Student: How does a binder grip a site where glycine-rich stretches and greasy side chains lie among charged ones? It has to cover the nonpolar surface while leaving polar groups with partners. Our target is a META domain-containing protein from Acinetobacter: MKIKIIILALLCTACHEKLLSVEETQKLLSQYIWSYTPPNNDIPIELTFKDNQLGAYVSCNYMGGTYKVIEQKIMIPIFFGDAQACAPHIMRQEHFIKMFFLQPIPFKITSRSSNNPKLIFQKEKQEYIFVGTKLSHKNKS

The starting design is a 90-residue minibinder: PPPSRRDRFFDRNSEYMRELKEILREVLASEAARALTDEEIQALRDFIRHGYPPGGFDGQGFKELIELLREQGADDLAEQLEELERKFNQ

In silico complex, binder last:
């Protein structure tokens, strides 16, 4: 009956963070190194954004490419990287991150006012939470 | 201080994308473009404008384009794409 509809509307109101424009999203992404450590590995996957580029690093090869933000998704049309041979578990993580961005992937950025915001990707009904650490201005020079 | 390895990666990728788009614009302006379907032409235009592959321009599409260009006698454009790959595929 009508009571359930009212409760649902209240829940939606309580959960909002303001939508960012594409430009605002790219600027926010560029301020942090975003780190995720898979549960079965000790080496984090690090993402860095600069202008319209994404770089991914798992202690061996830099990989990535030009990214686009479209409809709350990130996509990388052409994914590039160095091709150094690495330990097998590192190469497996490198392959994972390549496949991760093979299709446009839904994302959101939460805790945007904190020192460690979260970049959260949704892939195959799983969340992948990358924790942001602020980039130093000297590191950008 | 010299740019970091990460910054050099970003600069190299920016240069690659810029050079690729320039060559693809020349492909679209060439007589070889007559061998492309309307869908393929639109996919190239979308890639040049937006940098994403609604038409599936990836490593296999890159090879297929080079082969098409050679079949159409556009050897200079095919060589430019091959040289671009050699220059940036380290």
């Amino acid at each position: 009956m009508k009571i359930k509809i009212i409760i649902l509307a209240l829940l939606c109101t309580a959960c909002h963070e303001k939508l960012l424009s594409v430009e605002e999203t790219q600027k926010l992404l560029s301020q942090y190194i975003w780190s995720y450590t898979p549960p079965n590995n000790d080496i984090p996957i690090e993402l860095t954004f600069k202008d319209n580029q994404l770089g991914a690093y798992v202690s061996c090869n830099y990989m990535g490419g030009t990214y686009k933000v479209i409809e709350q998704k990130i996509m990388i049309p052409i994914f590039f990287g160095d091709a150094q041979a690495c330990a097998p578990h590192i190469m497996r993580q490198e392959h994972f991150i390549k496949m991760f961005f093979l299709q446009p992937i839904p994302f959101k950025i939460t805790s945007r006012s904190s020192n460690n915001p979260k970049l959260i990707f949704q892939k195959e009904k799983q969340e992948y939470i990358f924790v942001g650490t602020k980039l130093s201005h000297k590191n950008k020079s | 201080p010299p740019p970091s390895r990460r910054d050099r990666f970003f600069d190299r990728n920016s240069e690659y994308m810029r050079e690729l788009k320039e060559i693809l614009r020349e492909v679209l302006a060439s007589e070889a473009a007559r061998a492309l379907t309307d869908e393929e032409i639109q996919a190239l235009r979308d890639f040049i404008r937006h940098g994403y592959p609604p038409g599936g321009f990836d490593g296999q599409g890159f090879k297929e384009l080079i082969e098409l260009l050679r079949e159409q006698g556009a050897d200079d454009l095919a060589e430019q794409l091959e040289e671009l790959e050699r220059k940036f595929n380290q």

Tutor: Every structure and outcome here is computed, and none is measured. Each step makes substitutions in the binder and is compared with the parent, the best design so far.

Student: What comes of R to E at position 6 with Q to D at position 90?

Tutor: The variant underperforms in silico. In helix 1, R6 rests against target T48 and Y62, while the terminal Q90 grazes target D82 and A83. Added negative charge may suit these surroundings poorly, but there is no reliable pose to check.

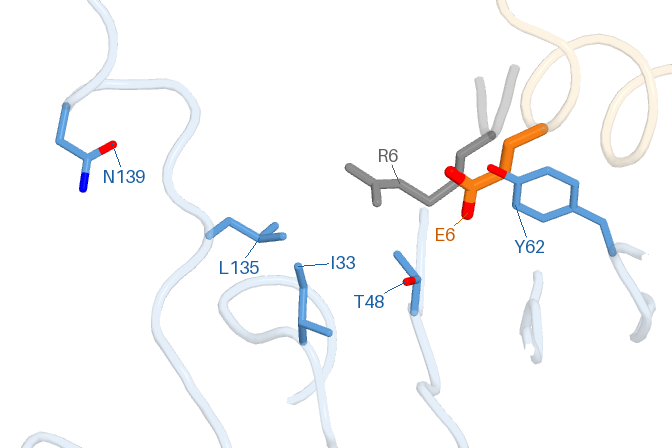
R to E at position 6 near target T48 and Y62, with the old side chain gray, the new one orange and target residues blue. In every panel, a dashed line is a polar contact in that particular model; the description keeps to bonds found in a majority of the models.

Student: And D to H at position 7 with R to F at position 12?

Tutor: The calculation disfavors them and cannot place the variant confidently. In the parent, these helix 1 residues form salt bridges with target K50 and D82, respectively, so losing complementary charges is a plausible cost.

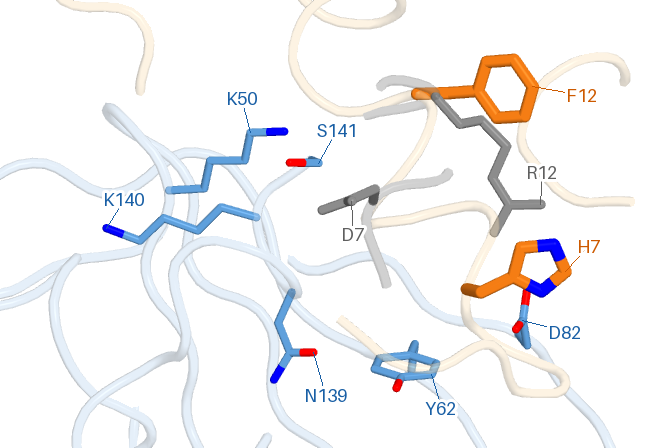
D to H at position 7 and R to F at position 12, overlaid on the parent's pose near target K50 and D82.

Student: What about F to L at position 9 and R to T at position 49?

Tutor: This is expected to be a weaker binder, with an uncertain pose. Binder F9 covers target Y62, M63 and G64, whereas R49 in helix 3 has no lasting contact. I suspect the missing ring, though the substitutions aren't separated.

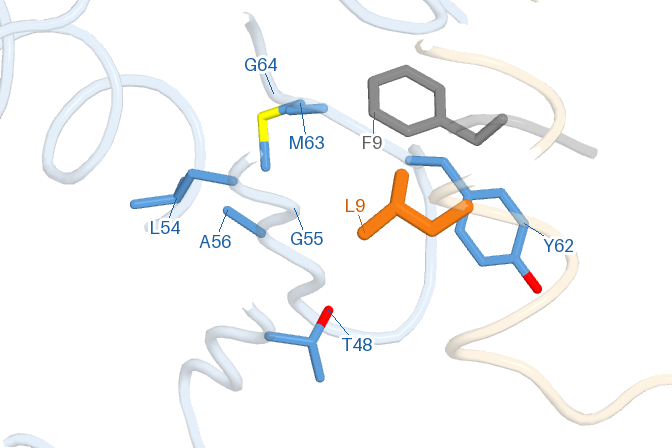
F to L at position 9, beside target Y62, M63 and G64.

Student: G to Q at position 59?

Tutor: It performs about level with the parent in silico. Neither residue steadily reaches the target from helix 4, and the starting design remains the parent.

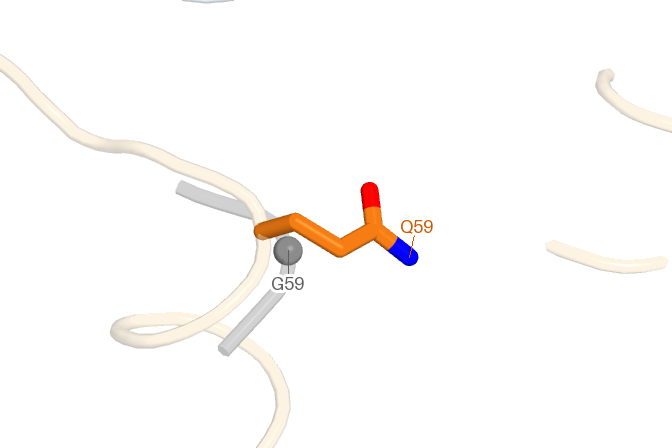
G to Q at position 59, with no target residue close enough to draw.

Student: How about R to I at position 5, F to V at position 10 and S to L at position 14?

Tutor: Together they underperform in silico, with no dependable pose. In the parent, R5 pairs with target D82, F10 lies across the strands around target T48 and G55, and S14 hydrogen-bonds to target Q53. Aliphatic replacements probably sacrifice both polar bonds and broad coverage.

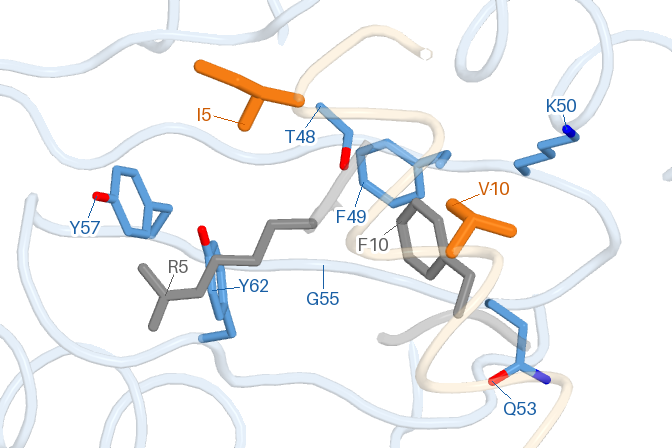
R to I at position 5 and F to V at position 10, near target T48, Q53 and Y62.

Student: Y to A at position 52 with P to K at position 53?

Tutor: The calculation strongly favors this pair, which gives us a new parent. The binder's loop still touches target K68 and P77, but A52 adds a backbone hydrogen bond to K68 and packing against M75. Binder K53 only brushes the target, while P54 gains target I70 and F9 gains target G55 and F80. The loop may be settling differently, through either substitution.

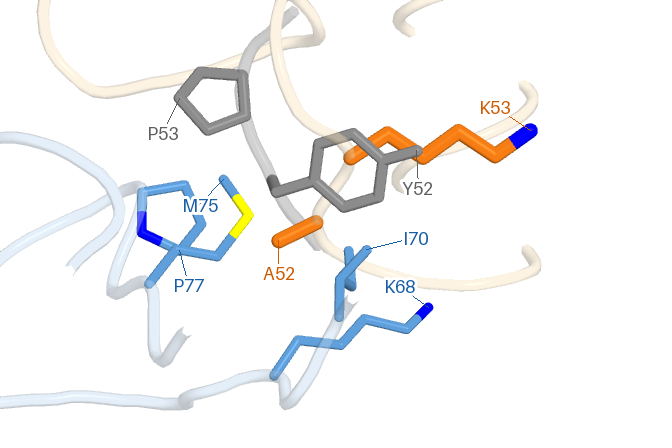
Y to A at position 52 and P to K at position 53, near target K68, I70, M75 and P77.

Student: From there, N to L at position 13 and A to Y at position 52?

Tutor: A weaker binder is expected. Leucine keeps the packing of binder N13 but cannot make its hydrogen bonds to target Q53 and T66. The loop also loses its backbone bond to target K68, so either loss could matter.

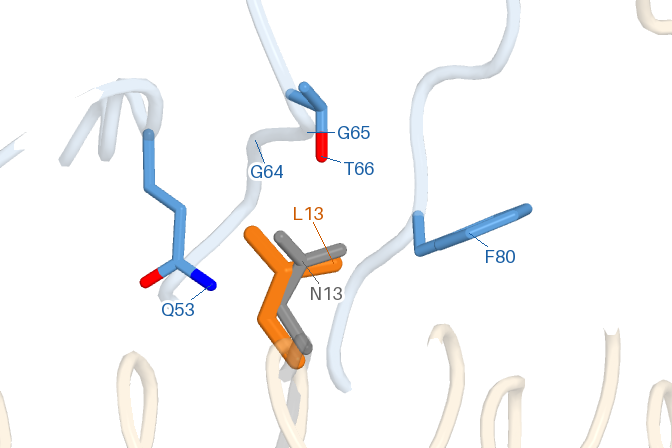
N to L at position 13, among target Q53, T66 and F80.

Student: F to Y at position 10 with Y to S at position 16?

Tutor: That step is disfavored by the calculation. Binder Y10 gains hydrogen bonds to target T48 and G55, but the small S16 in helix 1 loses contact with target I78. Lost packing may outweigh the new bonds.

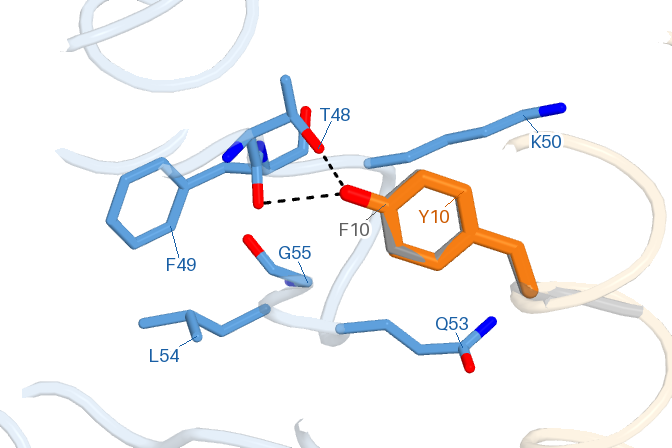
F to Y at position 10, beside target T48, K50 and G55.

Student: What does G to D at position 51 do?

Tutor: It underperforms in silico. This loop aspartate only skims target T66, K68 and P77, forming no salt bridge. Perhaps glycine's flexibility is surrendered for too little.

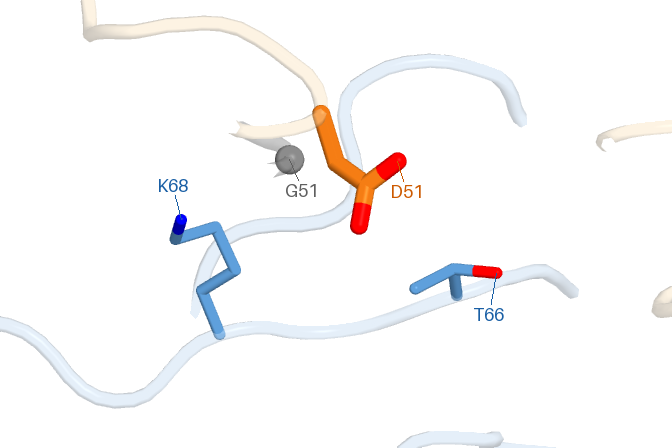
G to D at position 51, near target T66 and K68.

Student: R to Y at position 6, Y to R at position 16 and D to E at position 75?

Tutor: The result is expected to be a weaker binder. Its Y6 hydrogen-bonds to target E46 and its R16 pairs with target D82, while E75 in helix 5 makes no steady contact. However, binder F9 loses target G55 and F80, and position 16 leaves target I78, which may cancel those gains.

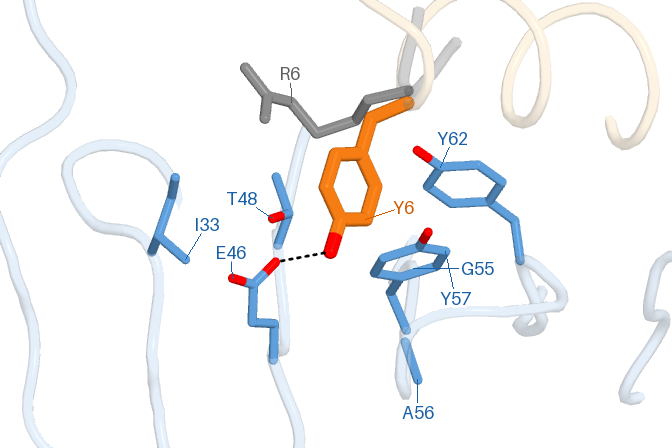
R to Y at position 6, near target E46, T48, Y57 and Y62.

Student: And N to F at position 13 alone?

Tutor: The calculation disfavors it. The ring still meets target G65 and F80, but the hydrogen bonds to Q53 and T66 disappear, as with leucine. That suggests the polar amide matters here.

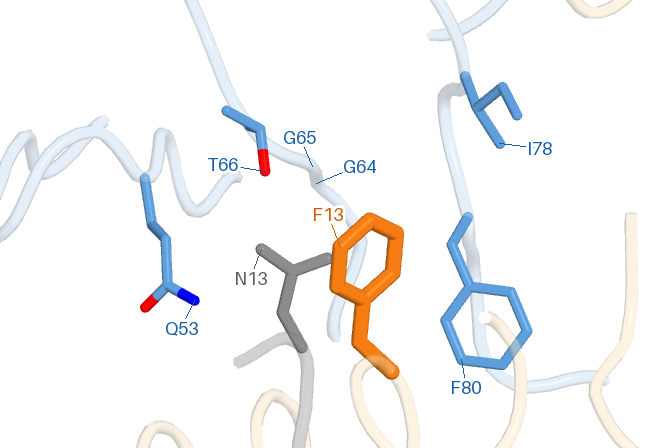
N to F at position 13, among target Q53, G65, T66 and F80.

Student: What of R to Y at position 5, A to Y at position 52 and G to Q at position 59?

Tutor: This combination outperforms the parent in silico and replaces it. Binder Y5 lies against target Y57 and Y62 and hydrogen-bonds to D82. Binder Y52 covers target I70, M75 and P77, while Q59 keeps a backbone bond with target P77 and adds a bond to the backbone of F79. Tyrosine and glutamine seem suited to such mixed surfaces, but none can take sole credit.

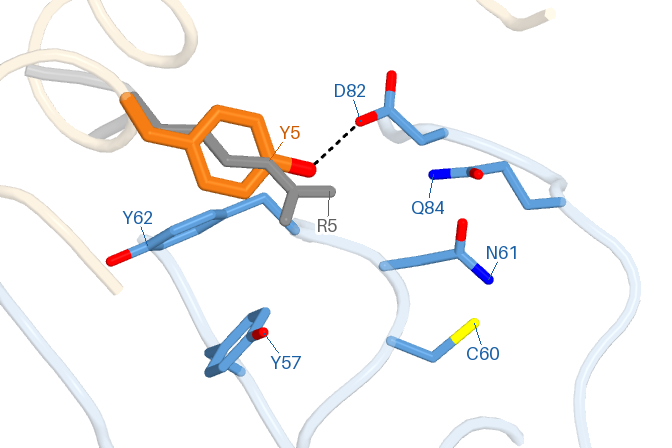
R to Y at position 5, beside target Y57, Y62 and D82.

Student: F to L at position 62?

Tutor: In silico, it underperforms. Binder F62 in helix 4 only grazes target I78, and leucine loses that touch. Binder S14 and M17 also lose contacts, so the ring may help position helix 1.

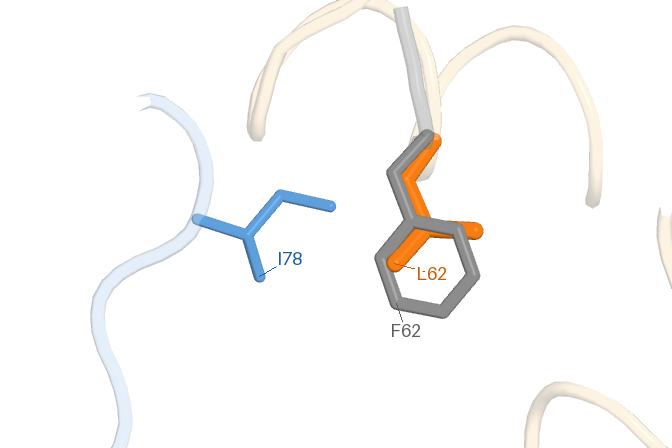
F to L at position 62, near target I78.

Student: Y to F at position 5 with N to E at position 13?

Tutor: This is expected to be a much weaker binder, and no trustworthy pose emerges. Phenylalanine lacks the hydroxyl for bonding to target D82, and glutamate puts a charge where a neutral amide meets target Q53 and T66. Either could be responsible.

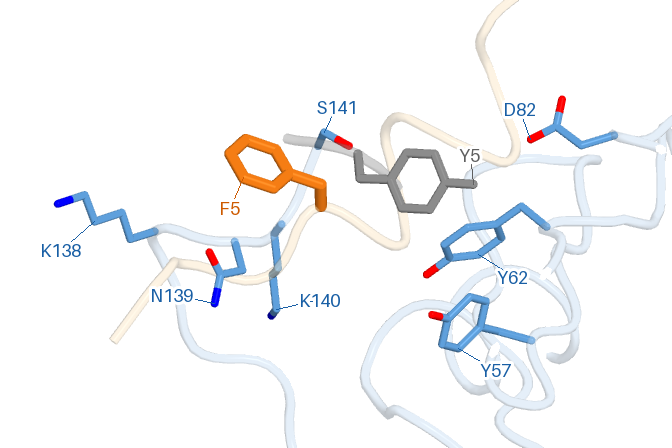
Y to F at position 5, overlaid on the parent's pose near target Y57, Y62 and D82.

Student: R to L at position 6 and Y to F at position 16?

Tutor: They are heavily disfavored by the calculation. Yet binder L6 still touches target T48 and Y62, and F16 keeps target I78, losing only F80. The contacts don't explain so large a drop.

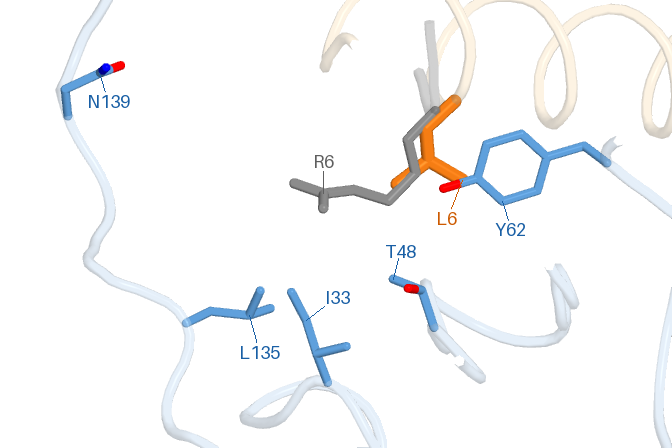
R to L at position 6, beside target T48 and Y62.

Student: How does G to D at position 51 fare in this parent?

Tutor: It is expected to be a stronger binder and is carried forward. Binder D51 now forms a salt bridge with target K68, and F47 gains target P77. The same substitution made no such bridge earlier, so the intervening changes probably present the loop differently.

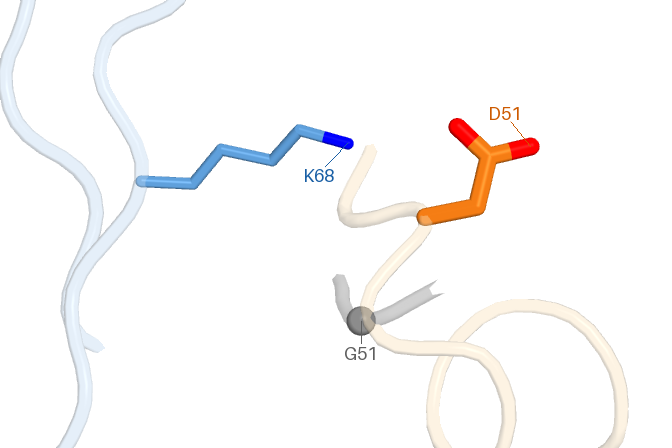
G to D at position 51, beside target K68.

Student: And F to Y at position 10 by itself?

Tutor: The calculation has no clear preference, so the parent stays. Tyrosine adds hydrogen bonds to target T48 and the backbone of F49 but gives up packing on T48, L54 and G55, apparently an even trade.

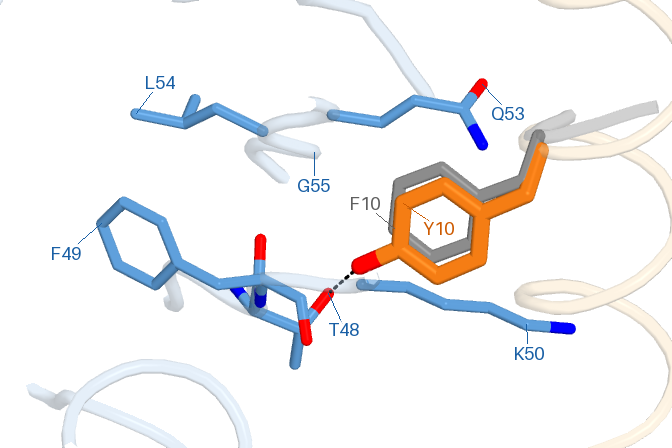
F to Y at position 10, near target T48, F49 and Q53.

Student: D to Y at position 51 with K to I at position 53?

Tutor: That pair underperforms badly in silico. Binder Y51 touches target T66 instead of pairing with K68, and I53 finds no steady partner. The lost salt bridge is a likely contributor, though it isn't isolated.

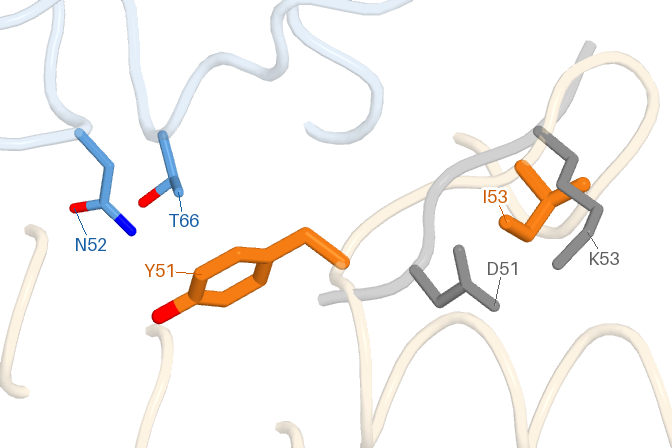
D to Y at position 51 and K to I at position 53, near target N52 and T66, with the parent overlaid on the new pose.

Student: R to Y at position 6 with D to W at position 58?

Tutor: The calculation strongly disfavors this step. In the binder's loop, W58 loses aspartate's contact with target P77. Binder Y6 shifts from target Y62 toward G55 and Y57, and neighboring Y5 loses its hydrogen bonds to target Y62 and D82. The new rings may disturb the fit in both places.

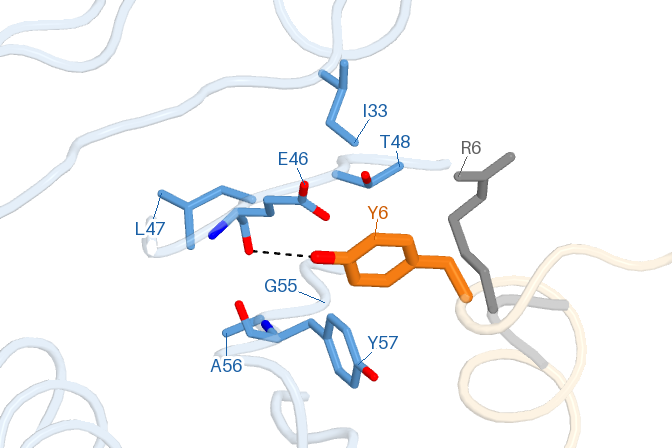
R to Y at position 6, near target T48, G55 and Y57.

Student: Which design comes out best overall?

Tutor: The one carrying Y5, D51, K53 and Q59, with its original Y52 restored. It far outperforms the start in silico and has a confidently predicted interface: PPPSYRDRFFDRNSEYMRELKEILREVLASEAARALTDEEIQALRDFIRHDYKPGGFDQQGFKELIELLREQGADDLAEQLEELERKFNQ

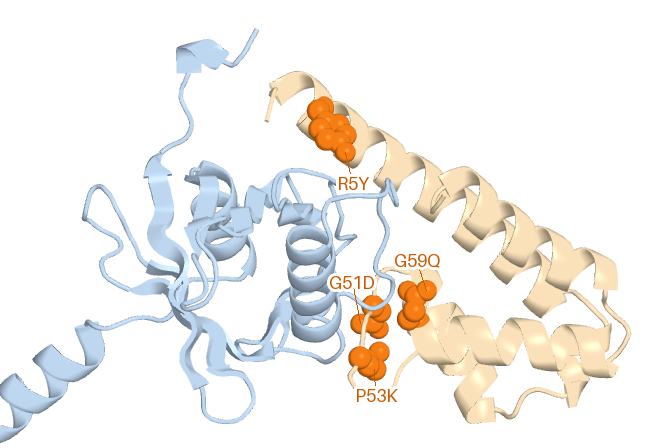
The final complex, with the target pale blue, the binder pale orange and side chains that differ from the start as orange spheres.

Student: So what does this target want from a binder?

Tutor: The predictions favor a helix that mixes aromatic rings with well-placed polar groups. Binder F9 and F10 cover the surface around target G55 and G64, Y5 meets target Y57, Y62 and D82, and Y16 covers target I78 and F80. Among them, binder N13 offers an amide to target Q53 and T66, and R12 a positive charge to target D82.

At the second patch, they favor binder D51 where it can reach target K68, Y52 against target M75 and P77, and Q59 bonding to the target's backbone. They argue against hydrophobic replacements for binder N13 and against shrinking F62. Replacing binder R6 or Y16 also looks risky, although those substitutions always come with others.